Client: The target is a translation elongation factor EFG/EF2 domain-containing protein from Streptomycetaceae.

Target sequence: MTPAAPGPALFPPRPVRGVRARYVFQAGCPSDVADAVVDFEPWEEGVCVEAAPGATVHGDPASPEELAHYHAALAQGVREELAERLPGAVVALALVVHRTTVHAVDTGERSYRRAGHAAVREVLALLDGTAHRRPGKAEWRQRS

Starting minibinder: PRYHYGKYGRSAWTKELKKELKLSIREFGDLVAEWAEEHGKPFSADPDAFVAWLERTVAERRQ

Predicted complex (target, then binder):
């Protein structure tokens, strides 16, 4: 049971952690690859992004500047997809990045922007799935 | 006094609240989720009530 919101809904409504932000396009060569693990944490209005303490980089080495560009692109993809899917929502989100996969030739800002689109779709599916939790053998009803 | 949520924007208000209460992003997110679960609405729909609840909850858990 989800009541109608009296004003604009806030995204995210709760933390969604361990989200796979992944975009892999394989059409012969070259491939187009972005793969990250991020948390969607309720935070101040807007979308900010930061690396978690102990965050790792996998694949090829990347400079701090390159990582910052990829993470900014991820955040931009998240903004774009939320604007399309939840145009009335107030977005108040910190993206906390735990793992960033980099391929020296196949990873770019466009790759991570697309991974941001995918991350939002994954988060929305997870939020919808928890709203439809399997009820078990005997159905319970919400009590007022 | 209370923070001016609507006058100065949500980002300034939330940043000041987190700093005052010494909450990490993860701690704040967990508490926002607890509020939403208990009250059935986002904290932005009733920010004064959220702040009062948050301050009490943090104080109780740090005893």
């Amino acid at each position: 049971m989800t009541p109608a919101a009296p004003g604009p809904a806030l995204f995210p409504p709760r933390p969604v952690r361990g989200v796979r932000a992944r975009y892999v396009f394989q059409a012969g060569c070259p491939s187009d690859v972005a793969d990250a693990v991020v948390d969607f944490e309720p935070w101040e209005e807007g979308v900010c992004v930061e690396a978690a303490p102990g965050a790792t980089v996998h694949g090829d080495p990347a400079s701090p500047e390159e990582l910052a560009h990829y993470h900014a692109a991820l955040a931009q993809g998240v903004r774009e997809e939320l604007a399309e899917r939840l145009p009335g929502a107030v977005v108040a989100l910190a993206l906390v990045v735990h793992r960033t996969t980099v391929h020296a030739v196949d990873t770019g800002e466009r790759s991570y922007r697309r991974a941001g689109h995918a991350a939002v779709r994954e988060v929305l599916a997870l939020l919808d799935g928890t709203a439809h939790r399997r009820p078990g053998k005997a159905e319970w009803r919400q009590r007022s | 006094p209370r923070y001016h949520y609507g006058k100065y924007g949500r980002s300034a208000w939330t940043k000041e609240l987190k700093k005052e209460l010494k909450l990490s992003i993860r701690e704040f997110g967990d508490l926002v989720a607890e509020w939403a679960e208990e009250h059935g609405k986002p904290f932005s729909a009733d920010p004064d009530a959220f702040v009062a609840w948050l301050e009490r909850t943090v104080a109780e858990r740090r005893q």

Consultant: Every structure and binding outcome here is predicted by computation rather than measured.

Client: What does S24A+R26M+F43R do to the binder?

Consultant: It is predicted to weaken binding, so the starting design remains the parent sequence. The mutations touch two loop positions and helix 2, but neither design is placed reliably on the target, so contacts cannot explain the difference.

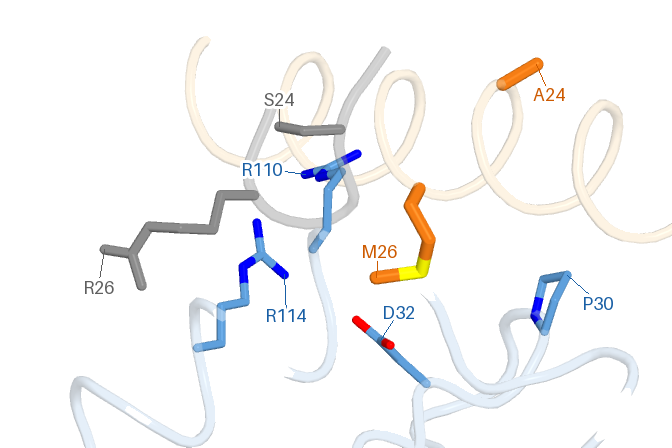
S24A and R26M near target P30, D32, R110 and R114, with the old binder overlaid on the new pose, old side chains gray, new ones orange and target residues blue. In every panel, a dashed line is a polar contact in that particular model; a bond that most other predictions lack is treated as absent in the text.

Client: And D30E, in helix 2?

Consultant: Predicted affinity rises sharply, and this becomes the parent sequence. The binder now docks in a defined way, with its E30 forming a salt bridge to target R17. Glutamate's extra methylene may help it reach in this setting, though the uncertain starting pose prevents a direct comparison.

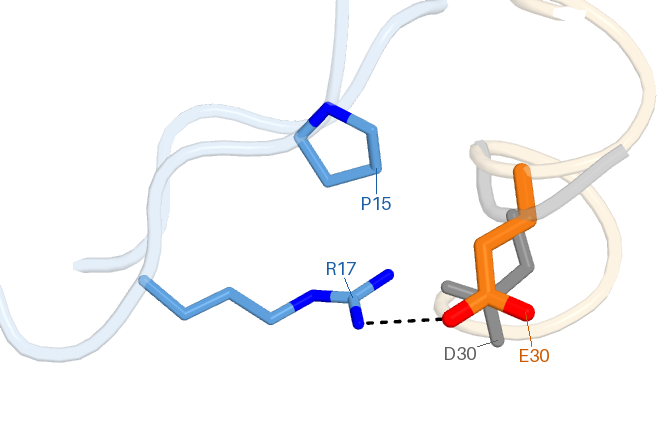
D30E beside target P15 and R17.

Client: What about R26K+G29V, in the same helix?

Consultant: Predicted binding is greatly reduced. In the parent sequence, R26 forms a salt bridge with target D39 and lies against target R17 despite their like charges, making a backbone hydrogen bond to it. Binder G29 grazes target P15, E41 and P42. The mutant has no reliable placement. Lysine may fit less well, or valine may crowd the surface, but the two effects cannot be separated.

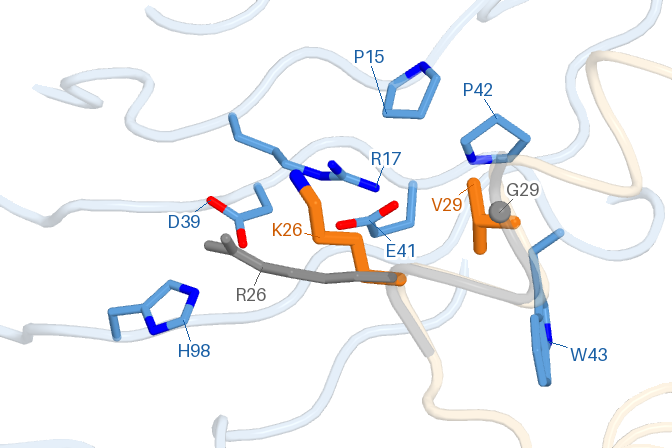
R26K+G29V overlaid on the parent pose, near target P15, R17, D39, E41 and P42.

Client: How does R26E fare alone?

Consultant: It is expected to reduce affinity severely, and the docking becomes uncertain. An acid replaces the binder's positive partner for target D39, so attraction probably turns into repulsion.

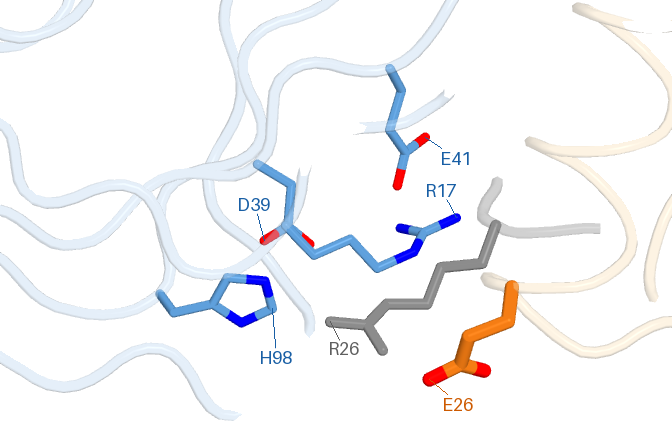
R26E with target R17, D39, E41 and H98.

Client: And I25R+R26M+E30S?

Consultant: Predicted affinity is far lower, with no dependable pose. In the parent sequence, I25 rests against target W43 and V96. This mutant puts a charge on that hydrophobic patch and removes the side chains that pair with target D39 and R17. Any of these could contribute.

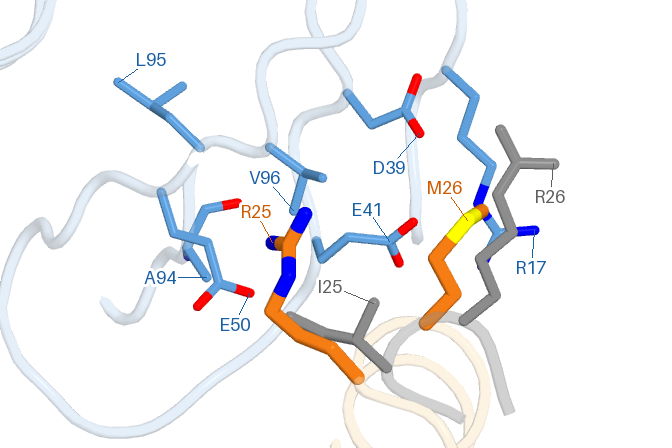
I25R and R26M overlaid on the parent pose, near target R17, D39, E41 and V96.

Client: What happens with K15I, in helix 1?

Consultant: Predicted affinity falls steeply. Binder K15 lies against target W43, whereas isoleucine meets target E44 and the binder shifts. Some contacts form elsewhere, but binder S11 and T14 lose their hydrogen bonds to target E44, and T14 leaves target W43. A flexible, positive side chain plausibly suits this acidic loop better.

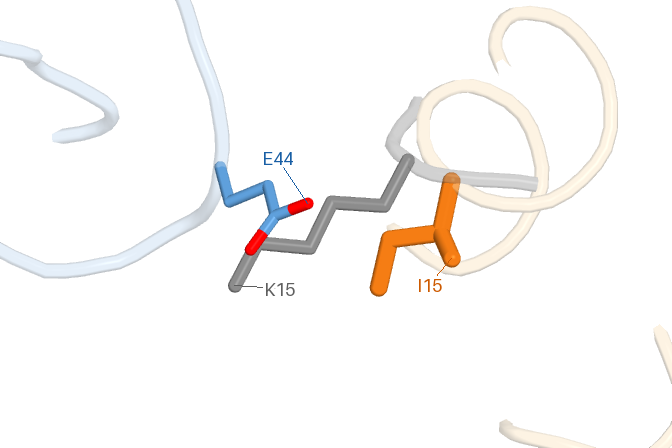
K15I near target E44, with the old binder overlaid on the new pose.

Client: And R10N, also in helix 1?

Consultant: This is predicted to weaken binding greatly. Binder R10 only brushes target E44 and E45, and asparagine keeps no consistent contact. The pose moves, and binder S11 and T14 again lose their hydrogen bonds to target E44. Arginine's longer-range attraction to the acids may matter more than its light contact suggests.

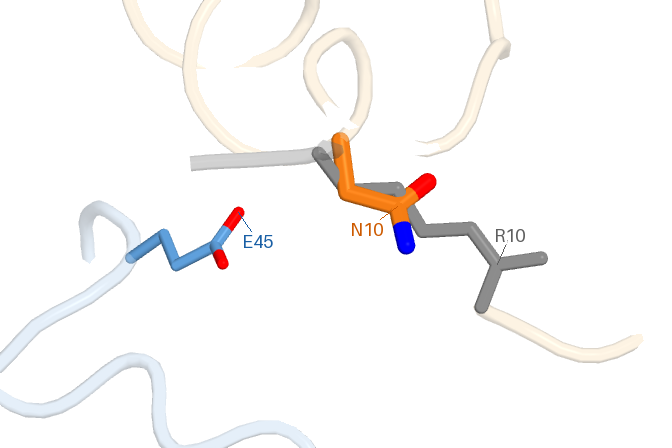
R10N near target E45, with the old binder overlaid on the new pose.

Client: What about R10L+E30Y?

Consultant: Predicted binding is much reduced, and the binder's position becomes unclear. It gives up both the positive charge near target E44 and E45 and the acid paired with target R17. Either loss could be responsible.

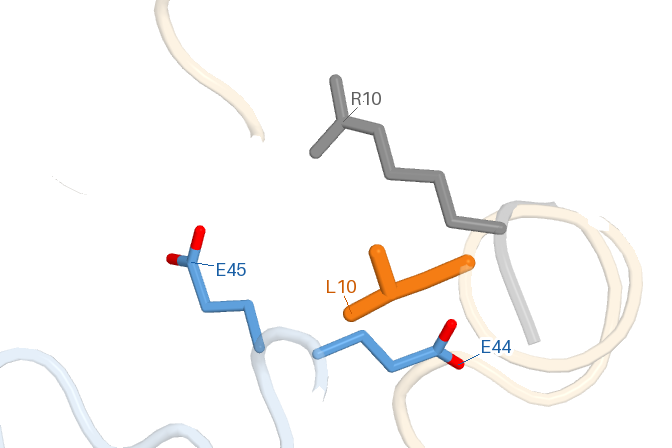
R10L overlaid on the parent pose, beside target E44 and E45.

Client: How does K18R+G29S compare?

Consultant: It is expected to enhance affinity, and both mutations enter the parent sequence. In helix 1, R18 rests on target W43 as lysine does. Where glycine hardly touches, binder S29 hydrogen-bonds to target E41 and the backbone of target P42, and fits against target E41 and W43. Binder V32 also gains target W43, and the binder's own P42 meets target L10 and E45, although binder S11 and T14 lose contacts. The small, polar serine looks the likelier contributor, but no mutant isolates it.

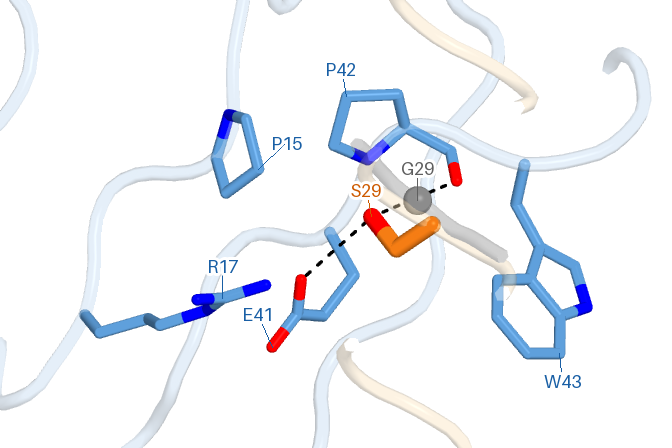
G29S among target P15, R17, E41, P42 and W43.

Client: What does S29W do?

Consultant: Predicted affinity drops a long way, and no trustworthy pose remains. Serine's hydrogen bonds to target E41 and P42 go, and an indole is probably too large for so close an approach.

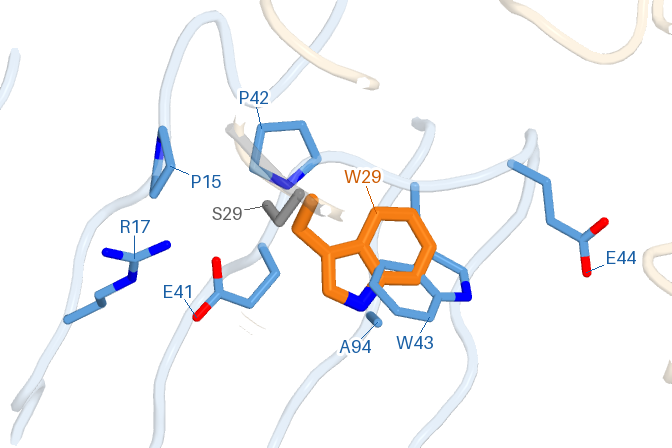
S29W overlaid on the parent pose, near target E41, P42 and W43.

Client: And R26D+F28W?

Consultant: The pair is predicted to weaken binding severely, leaving the docking unresolved. Binder position 26 again presents an acid to target D39, which likely repels it. Binder F28 sits against target W43, but the effect of enlarging that ring cannot be judged separately.

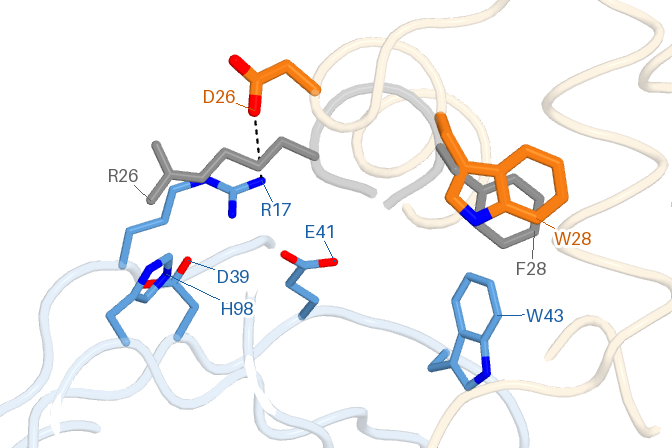
R26D+F28W with target R17, D39, E41, W43 and H98.

Client: What about I25M+F28Y+A36L, all in helix 2?

Consultant: Predicted affinity is much lower. In the parent sequence, I25 and F28 both contact target W43, while A36 skims target L10. The mutant finds no convincing placement. The fit around that tryptophan may be sensitive to shape, though the larger leucine could also be the cause.

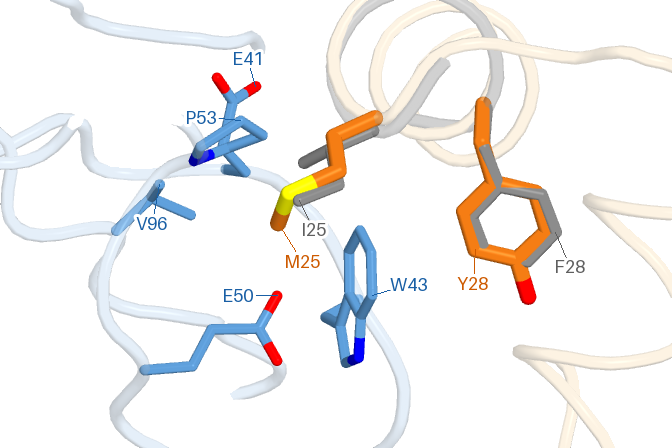
I25M and F28Y overlaid on the parent pose, near target W43, E50 and V96.

Client: And W13Y+R26Y?

Consultant: Predicted binding is essentially unchanged, so the parent sequence stays. Binder position 13 loses only a faint contact with target E44. Binder Y26 gives up the salt bridge but hydrogen-bonds to target D39 and H98 and lies against target R17 and E41. Binder R18 also gains a salt bridge to target E50. These contacts may compensate, suggesting that position 26 can do without a positive charge.

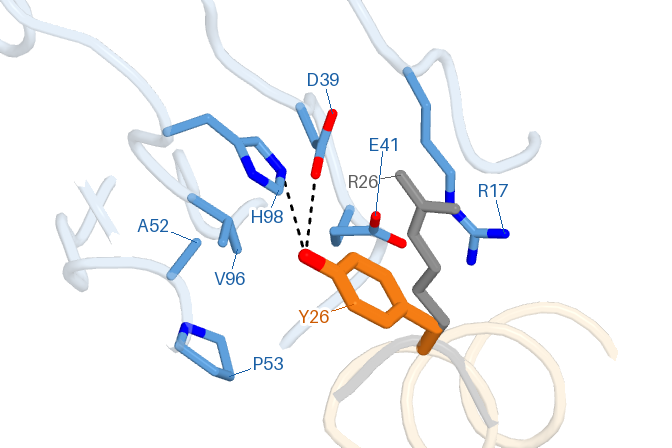
R26Y near target R17, D39, E41 and H98, with the old binder overlaid on the new pose.

Client: How does S44D, in a binder loop, turn out?

Consultant: Predicted affinity falls. Serine lightly touches target E44 and E45, while aspartate presses against the former and hydrogen-bonds to the backbone of the latter. Contacts appear elsewhere too, but placing a negative charge beside two glutamates probably outweighs them.

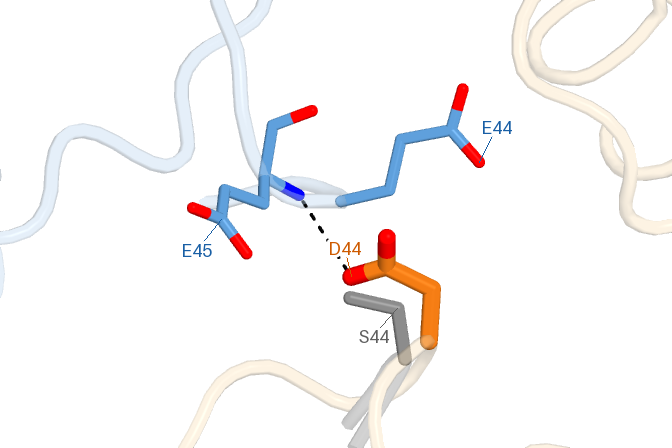
S44D beside target E44 and E45.

Client: What about A36W+F43W?

Consultant: That is expected to reduce affinity. Binder W36 makes fuller contact with target L10. The new tryptophan in the binder's loop still touches target E44, but trades packing against target W43 for a hydrogen bond to its backbone. Binder P42 also leaves target L10 and E45, so the added bulk may displace useful contacts.

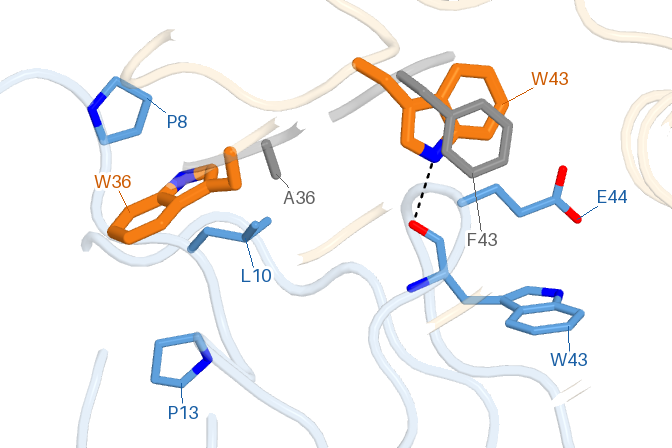
A36W+F43W with target P8, L10, P13, W43 and E44.

Client: And G6E+E30D+E37A?

Consultant: Predicted binding is improved, and all three join the parent sequence. Binder positions 6, in a loop, and 37, in helix 2, have no lasting target contact before or after. Binder D30 keeps the salt bridge to target R17 with less packing, so glutamate's length is unnecessary in this background. Elsewhere, binder Y5 hydrogen-bonds to target E44, binder S44 settles against that residue, and binder R18 pairs with target E50. The contacts do not reveal which mutation brings the gain.

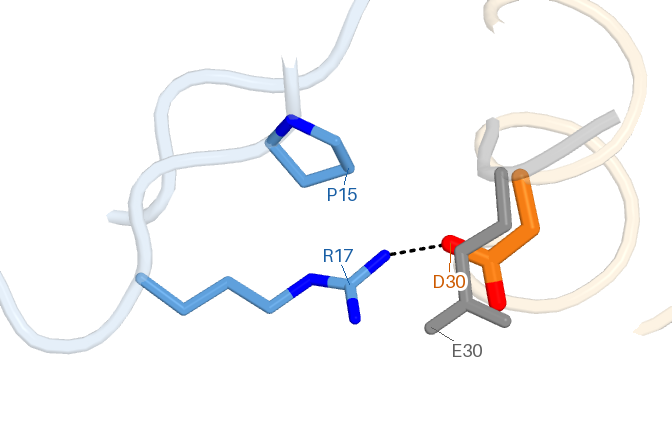
E30D beside target P15 and R17.

Client: What does R10I+T14W do?

Consultant: Predicted affinity falls sharply. In the current parent sequence, R10 lies along target E44 and hydrogen-bonds to the backbone of target E45, while binder T14 grazes target W43 and E44. Neither replacement holds a contact. The binder shifts, losing its links from Y5 to target E44, R18 to target E50 and I25 to target V96. Hydrophobic residues here seem poorly matched to the acidic loop.

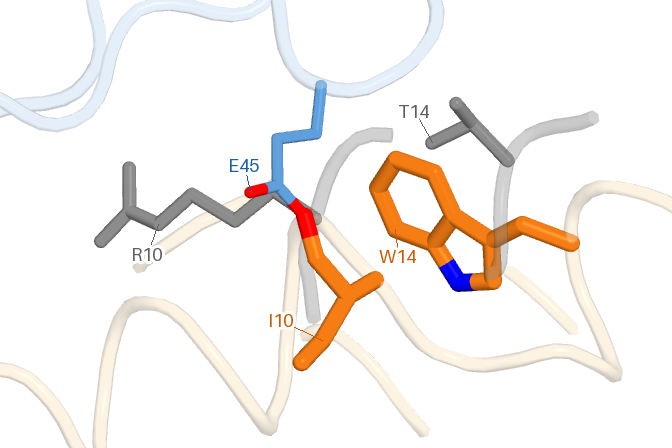
R10I+T14W near target E45, with the old binder overlaid on the new pose.

Client: And R10V+R18H?

Consultant: Predicted affinity is lower. Binder V10 still touches target E44, and binder H18 still touches target W43, but the hydrogen bond to target E45 and the salt bridge to target E50 disappear. Binder T14 takes over from Y5 in hydrogen-bonding to target E44. The remaining contacts apparently cannot make up for the two arginines.

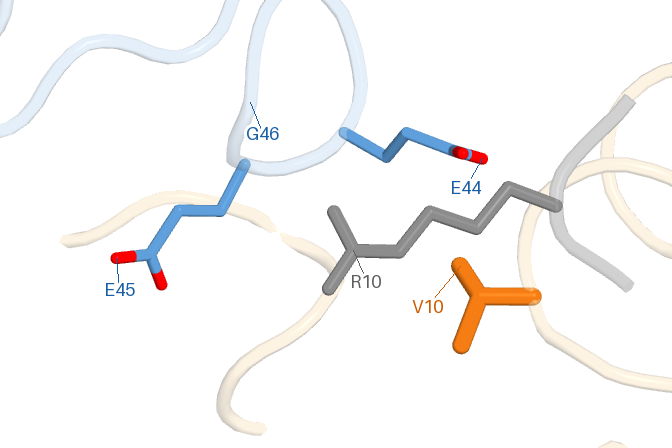
R10V with target E44, E45 and G46.

Client: How about V32F, in helix 2?

Consultant: It is predicted to weaken binding greatly. Phenylalanine keeps valine's contacts with target P42 and W43 and adds target E44. Around it, binder W13 and S44 gain hydrogen bonds, but binder R10 and S44 stop packing against target E44, and binder P42 leaves target V90. The ring may disturb the neighboring fit, though the contacts do not clearly explain so large a drop.

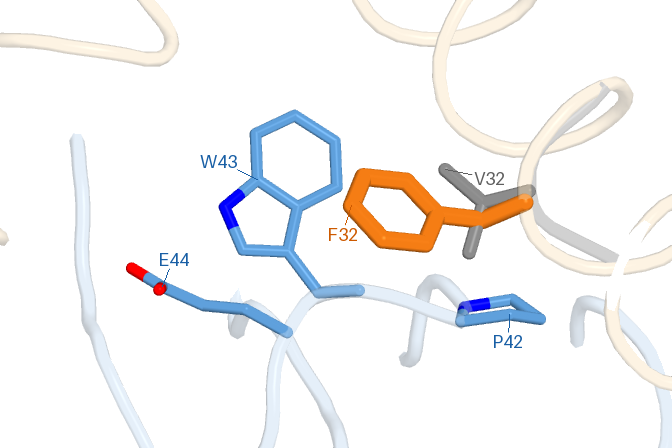
V32F with target P42, W43 and E44.

Client: Which design is best overall?

Consultant: The one left by G6E+E30D+E37A, with a confidently modelled interface and far higher predicted affinity than the start. Because position 30 returns to aspartate, its net mutations are G6E+K18R+G29S+E37A.

Final sequence: PRYHYEKYGRSAWTKELRKELKLSIREFSDLVAEWAAEHGKPFSADPDAFVAWLERTVAERRQ

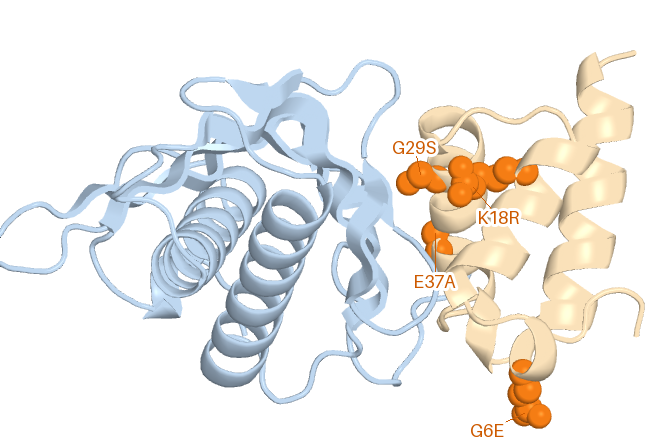
The final complex, with the target pale blue, the binder pale orange and side chains that differ from the start as orange spheres.

Client: So what does this target want from a binder?

Consultant: The predictions favor a close hydrophobic fit around target W43, supplied by binder I25, F28, V32 and F43. Alongside it, they favor a small hydrogen-bonding serine at binder position 29 and an acid at 30 facing target R17, with the suitable length depending on background. Binder position 26 does best with a side chain that lies against target R17 and bonds to target D39: arginine, or tyrosine in the one combination seen. Arginines at binder positions 10 and 18 complement target E44, E45 and E50.

The predictions disfavor acids at binder positions 26 and 44, large rings at 29 and 32, isoleucine at 15, and every tried replacement of R10. Extra contacts alone do not raise predicted affinity, as S44D and V32F show.